Student: The target is a MarR family winged helix-turn-helix transcriptional regulator from Actinomycetes: MPLDPVDALVQLSFVVQRAIATAGAAHDLSVVQVRMLGILRDREPGMLELGVHLGLDKSSVTGLVSRAEKRGLVRRSASPHDGRVVLVSLTAAGREVTERGEAEIRDRVFALTEHLTARQRAELTMLVGTIVGDESESGEREESGEREESGEREESGEREESGEREA

The starting nanobody, numbered sequentially, is: QVKLQESGGGLVQPGESLTLSCAVSVRAGGNIILGWYRQAPGKQREMVASINYAGNTLYLDSVKGRFTVSRDNTKNTVKLQMNSLKPEDTAIYYCNALEFGLYYSENYWGQGTQVTVSS

This is the structural model for those sequences.
């Protein structure tokens, strides 16, 4: 029997997760820290928005940001549009670590596709985009219509890196 | 921050054509995949067509050869040309933008436009 899509996706996820974890460990970063820093490369979200993107509650995202701030990788600032909203951004050191880690991840993951043609890679990207889009459909649709980027209030919370513990 | 505005829906006869259009505001960062989804009464929403910045496309099998998705990157619009329409194409059609990057993805949706193909 040929490999079915479920088997393919699960096996691919293990290989990709290993690449991310390896790149993160080289910089003393957990997978969730790598993901947070990657989001911050191109955005300065509020604390609430960052938690939504990471799938973390407010205590977990607050702890994550605080630990990164103590390491000099991120900083907090007040939103120019609402002084009660706390924005999160990379420091220069955080940007350097993030860019090196991302380059390493891209190299490792791209190498997994080295025997695919450019057309096959493009098709894979479009198919994965459909899967990722459908997975978040109901929650993202409602939030997109009413909570598009405008800034977010700071939320306090407990440390928890849920969903990022390795099996 | 990303807003989508659809137009072009309506009531048509089988075999006729219709063009949907969607104006898209875009924010910096990530690669953006634009597309069209549809939802018929009592059915799950399904991807109909999608297109990336470079013009690569993906289509639902049942619409291949009849529908064509295109985008204009300077005007930030995406269009769906629907030819040879059939009653089973009747649905609400939604414009969609997926911001899709290494560690971050987010969907944005339009309000939907009704397409009805009379039986």
């Amino acid at each position: 029997m040929p490999l079915d899509p479920v088997d393919a996706l699960v096996q691919l996820s293990f290989v990709v997760q290993r690449a991310i974890a390896t790149a993160g460990a080289a910089h003393d970063l957990s997978v969730v820290q790598v993901r947070m820093l990657g989001i911050l490369r191109d955005r300065e979200p509020g604390m609430l928005e960052l938690g939504v993107h990471l799938g973390l509650d407010k205590s977990s995202v607050t702890g994550l940001v605080s630990r990164a701030e103590k390491r000099g990788l991120v900083r907090r600032s007040a939103s120019p549009h609402d002084g009660r909203v706390v924005l999160v951004s990379l420091t220069a050191a955080g940007r350097e670590v993030t860019e090196r880690g991302e380059a390493e991840i891209r190299d490792r993951v791209f190498a997994l596709t080295e025997h695919l043609t450019a057309r096959q890679r493009a098709e894979l990207t479009m198919l994965v985009g459909t899967i990722v889009g459908d997975e978040s459909e109901s929650g993202e649709r409602e939030e997109s219509g009413e909570r598009e980027e405008s800034g977010e209030r700071e939320e306090s919370g407990e440390r928890e890196e849920s969903g990022e513990r390795e099996a | 921050q990303v807003k989508l505005q659809e137009s072009g829906g309506g009531l048509v006869q089988p075999g006729e054509s219709l063009t949907l259009s969607c104006a898209v505001s875009v924010r910096a960062g990530g690669n953006i995949i634009l597309g069209w989804y549809r939802q018929a009464p009592g059915k799950q929403r399904e991807m109909v067509a999608s297109i990336n910045y470079a013009g690569n496309t993906l289509y639902l099998d049942s619409v291949k050869g009849r529908f064509t998705v295109s985008r204009d990157n300077t005007k930030n619009t995406v269009k769906l040309q629907m030819n040879s329409l059939k009653p089973e194409d009747t649905a609400i059609y939604y414009c969609n933008a997926l911001e899709f990057g290494l560690y971050y993805s987010e969907n944005y949706w339009g309000q939907g436009t009704q397409v009805t193909v009379s039986s």

Tutor: All structures and binding outcomes here are predictions, with no experiments behind them.

Student: What happens to binding in the first round, when the binder carries S50E?

Tutor: Predicted binding deteriorates. S50 in CDR2 only grazes the target's M126. Glutamate adds a hydrogen bond to target T130, but the pose shifts, and the binder's F100 and Y104 stop packing against target V128 and H53, respectively. The new bond apparently cannot repay that disturbance, so we keep the starting design.

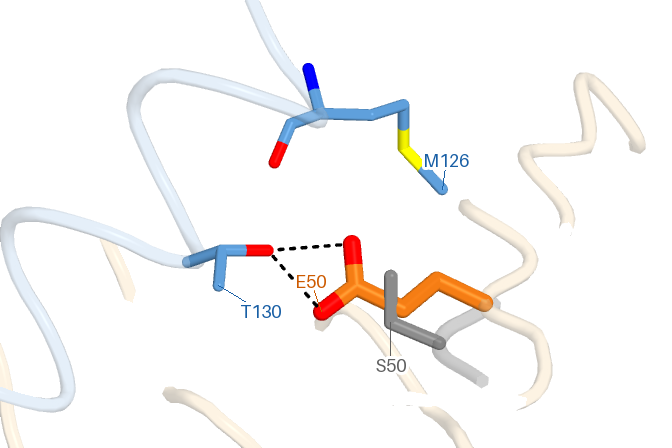
S50E beside target M126 and T130, with the old side chain gray, the new one orange and target residues blue. In every panel, a dashed line is a polar contact in that particular model; the text follows the consensus of the predictions, so the two can differ.

Student: Any binding penalty from T57Q?

Tutor: None is predicted, and no bonus either. T57 in CDR2 brushes target M126, while glutamine finds no lasting partner. Binder Y104 also loses its packing on target H53, at no evident cost. The mutation is not kept.

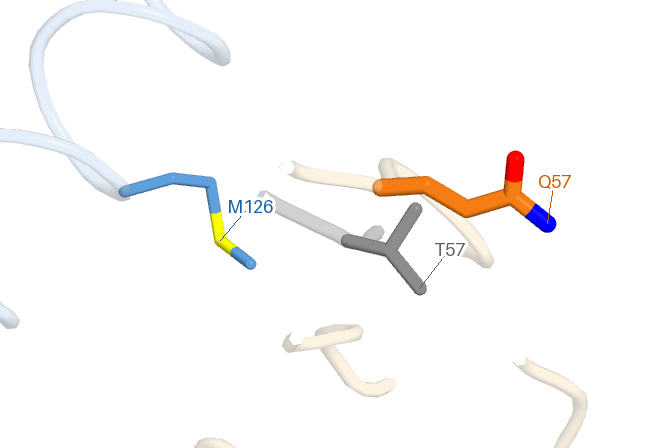
T57Q with target M126.

Student: What's the verdict on I33L?

Tutor: Indifferent: no real change in predicted binding. I33 in CDR1 rests against target M126, and leucine does the same while also reaching G129. Either hydrophobic shape seems to serve, and I33 stays.

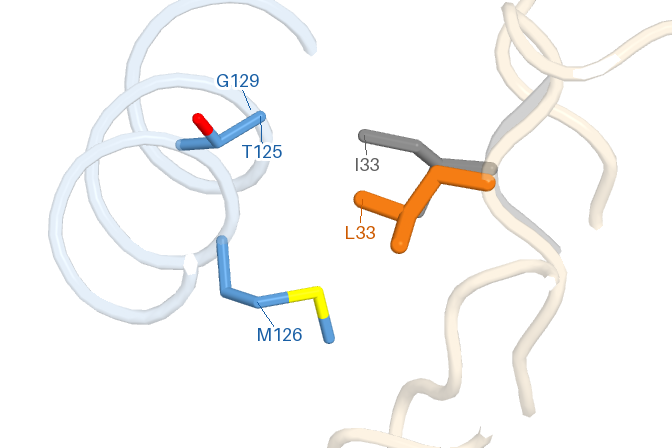
I33L with target T125, M126 and G129.

Student: Does G30K+S50M improve recognition of the target?

Tutor: No, modelled recognition is essentially unaffected. Position 30 in CDR1 has no stable contact before or after. M50 packs against target M126, but the pose shifts: binder N52 leaves M126, while binder N107 meets target E137. The gains and losses may cancel, and we keep neither mutation.

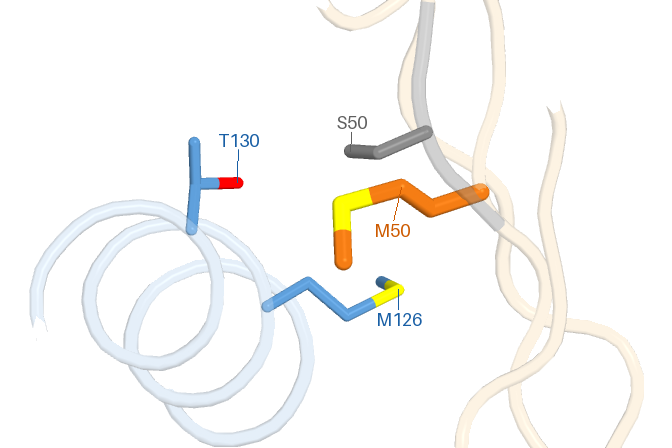
S50M with target M126 and T130.

Student: How does binding respond to L58P?

Tutor: It is predicted to deteriorate sharply. L58 in CDR2 lies against target M126 and L127, a hydrophobic patch on a helix. With proline, no reliable pose emerges. Proline lacks leucine's reach and constrains the backbone, and either could explain the loss. L58 stays.

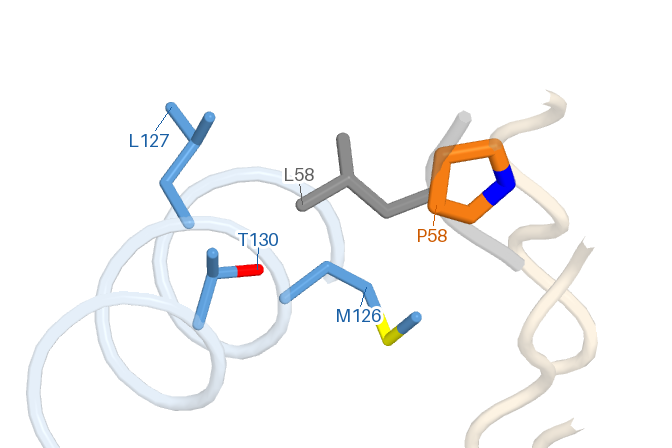
L58P with target M126, L127 and T130.

Student: Is there a penalty for L58F+L98K?

Tutor: Yes, a large predicted penalty, again with no dependable pose. Phenylalanine may be too bulky for L58's place against target M126 and L127. L98 in CDR3 covers target G129 and G133, whose lack of side chains allows a close approach, and lysine could bury a charge there. We can't divide the blame, and both are discarded.

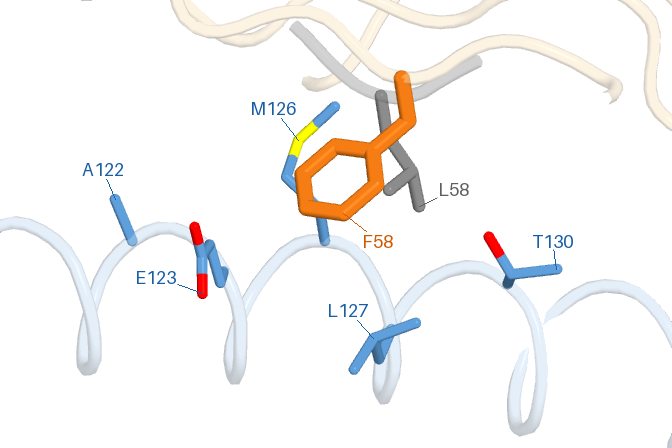
L58F with target A122, M126 and L127.

Student: What's the verdict on N56D+F100M?

Tutor: Favorable: stronger predicted binding. Position 56 in CDR2 packs against target A122 as either asparagine or aspartate. F100 in CDR3 spans target T125, V128, G129 and V132, while methionine retains only G129 and V132. A flexible side chain may settle more comfortably on this helix, but the contacts don't explain the gain, and neither mutation can take sole credit. With both, this becomes the best design so far.

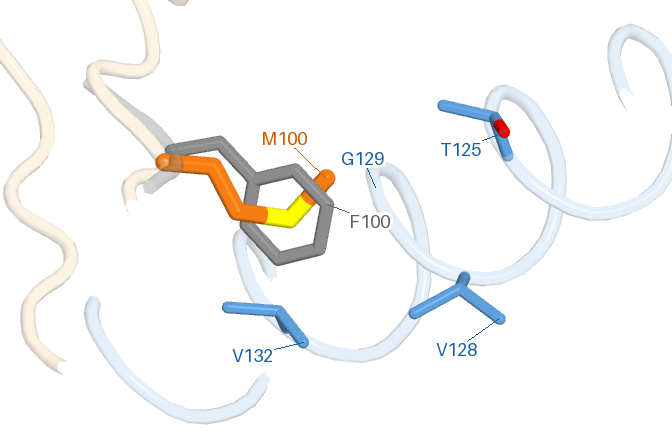
F100M with target T125, V128, G129 and V132.

Student: Does adding Y104F improve recognition?

Tutor: No, predicted recognition holds about level. In the best design so far, Y104 in CDR3 packs against target I39 and R43. Phenylalanine preserves that and adds H53, which suggests the ring matters more here than the hydroxyl. With no clear gain, tyrosine stays.

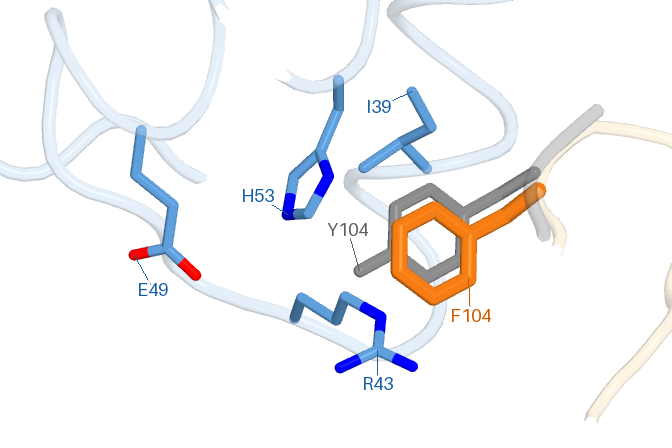
Y104F with target I39, R43 and H53.

Student: What happens to binding with Y103L?

Tutor: It probably improves. Y103 in CDR3 contacts target V34, R35, G38 and I105. Leucine holds on to V34 and G38, gives up R35 and I105, and picks up target E102. A compact hydrophobic side chain may fit this helical surface better than a large ring. Y103L joins the best design so far.

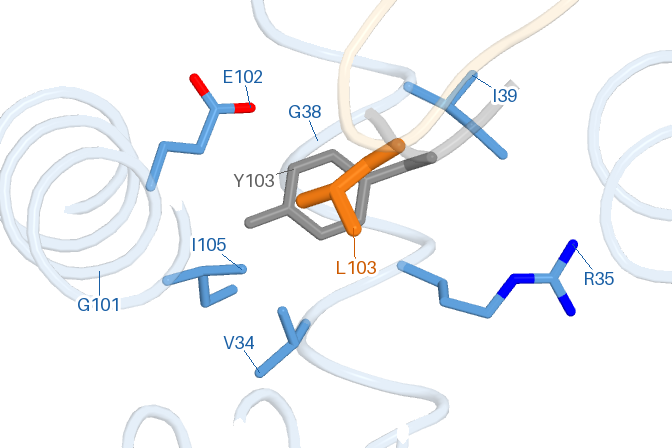
Y103L with target V34, R35, G38, E102 and I105.

Student: Any penalty from D56I+L102Q?

Tutor: Yes, a heavy one is predicted, and the complex has no trustworthy pose. Isoleucine replaces the small polar D56 beside target A122. Glutamine replaces the binder's L102, which packs in CDR3 against the target's E102 and I105. Losing that hydrophobic contact is a plausible cause, but so is crowding at position 56. Neither mutation is kept.

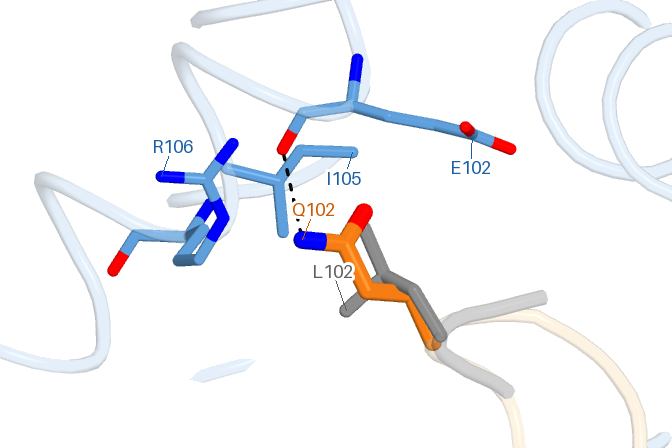
L102Q with target E102, I105 and R106.

Student: And the verdict on N52H+E99Q?

Tutor: Unfavorable: much weaker predicted binding. Histidine at 52 in CDR2 packs against target M126, as asparagine does. E99 in CDR3 forms a salt bridge with R43 in a target loop, whereas neutral glutamine has no stable contact. Binder M100 also comes away from target G129 and V132, and framework M47 from target T130. The lost charge pair is a natural suspect, though the bulkier histidine could contribute. We drop both.

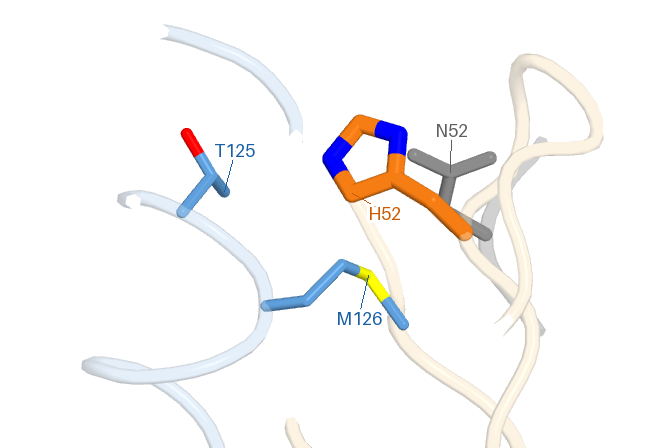
N52H with target T125 and M126.

Student: Is recognition improved by L98D?

Tutor: No, modelled recognition worsens greatly, and no convincing pose remains. Leucine sits against target G129 and G133, where aspartate would presumably have to shed water with no positive partner to compensate. That fits the earlier result with lysine, although this time the mutation acts alone. L98 stays.

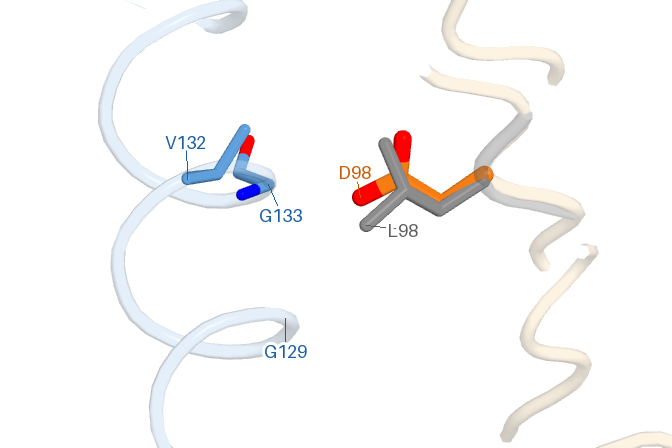
L98D, laid onto the earlier design's pose, with target G129, V132 and G133.

Student: What does L103I+Y104F do to binding?

Tutor: Predicted binding falls steeply. Isoleucine at 103 keeps target G38 and gains R35, but loses V34 and E102. F104 keeps target R43 and H53 but loses I39. Elsewhere, binder L102 gains target R106, and binder M47 leaves target T130. Y104F was harmless earlier, so suspicion falls on isoleucine's branching close to the backbone. That earlier design had Y103, however, so the combination could be responsible. Neither is carried forward.

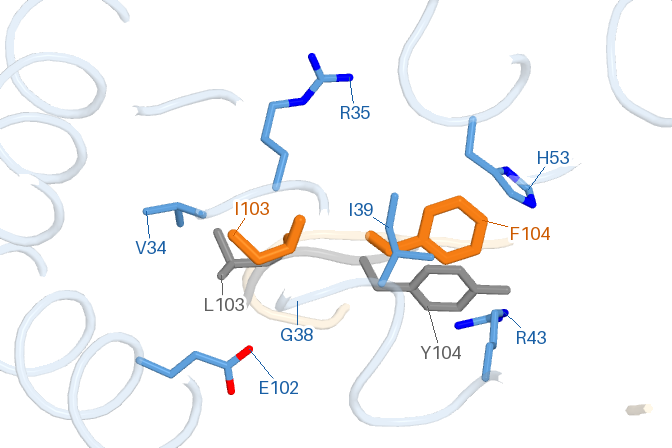
L103I+Y104F with target V34, R35, G38, I39, R43, H53 and E102.

Student: Does N52S carry a penalty?

Tutor: None; the prediction is a bonus. Asparagine packs against target M126, while serine hardly reaches it. Lost contact alone doesn't explain a gain, but a smaller residue may ease crowding around M126, which binder I33 and L58 also touch. N52S becomes part of the best design so far.

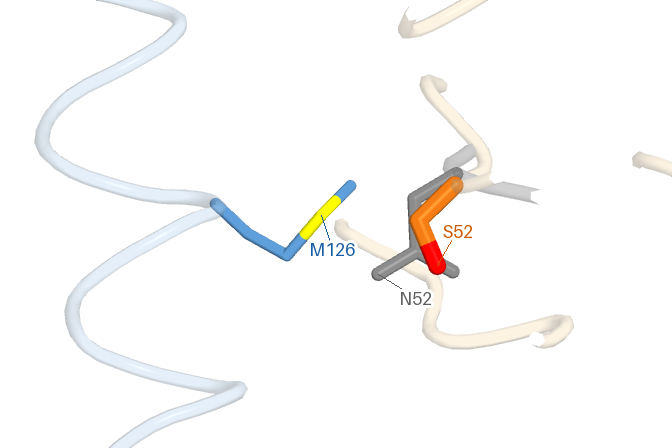
N52S with target M126.

Student: What's the verdict on S105D?

Tutor: Unfavorable: far weaker binding is expected. The binder's S105 in CDR3 skims target V132 and S136, while aspartate packs against V132. Pressing a charge onto a hydrophobic side chain is probably costly, so serine stays.

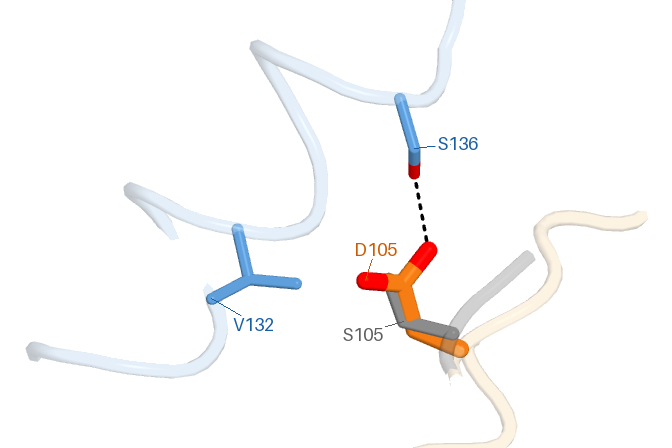
S105D with target V132 and S136.

Student: Which design comes out best overall?

Tutor: The one carrying N52S+N56D+F100M+Y103L, which has a confidently modelled interface and far better predicted binding than the start: QVKLQESGGGLVQPGESLTLSCAVSVRAGGNIILGWYRQAPGKQREMVASISYAGDTLYLDSVKGRFTVSRDNTKNTVKLQMNSLKPEDTAIYYCNALEMGLLYSENYWGQGTQVTVSS

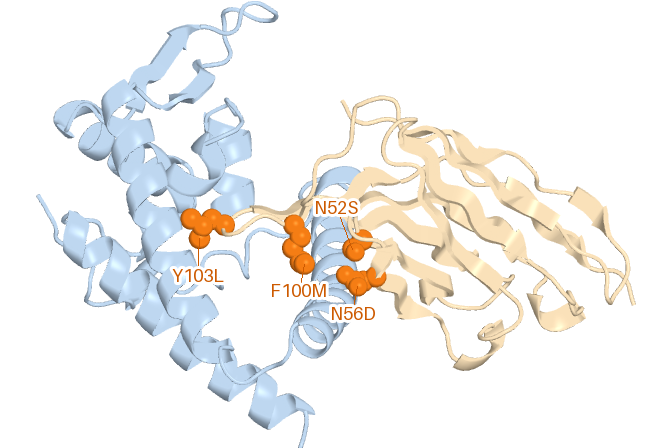
The whole final complex, with the target pale blue, the binder pale orange and side chains that differ from the start as orange spheres.

Student: So what does this target want from a binder?

Tutor: The predictions favor hydrophobic cover along the target's helical stretch from A122 to G133. Binder I33 and L58 meet M126, with L58 also on L127, while binder L98 and M100 lie over G129 and reach G133 and V132, respectively. Beside them, the favored binder has a small serine at 52, aspartate at 56 against target A122 and M126, and N107 hydrogen-bonded to the backbone of target G133.

Further along CDR3, they favor leucine at 102 against target E102 and I105, leucine at 103 against target V34, G38 and E102, and an aromatic ring at 104 against target I39, R43 and H53. Binder E99 supplies the negative partner for target R43.

They disfavor proline at binder position 58 and acidic residues at 50, 98 and 105. Neutralizing E99, making L102 polar and putting isoleucine at 103 also look risky, though each appears only alongside another mutation. Throughout, a comfortable fit seems to count for more than added contact.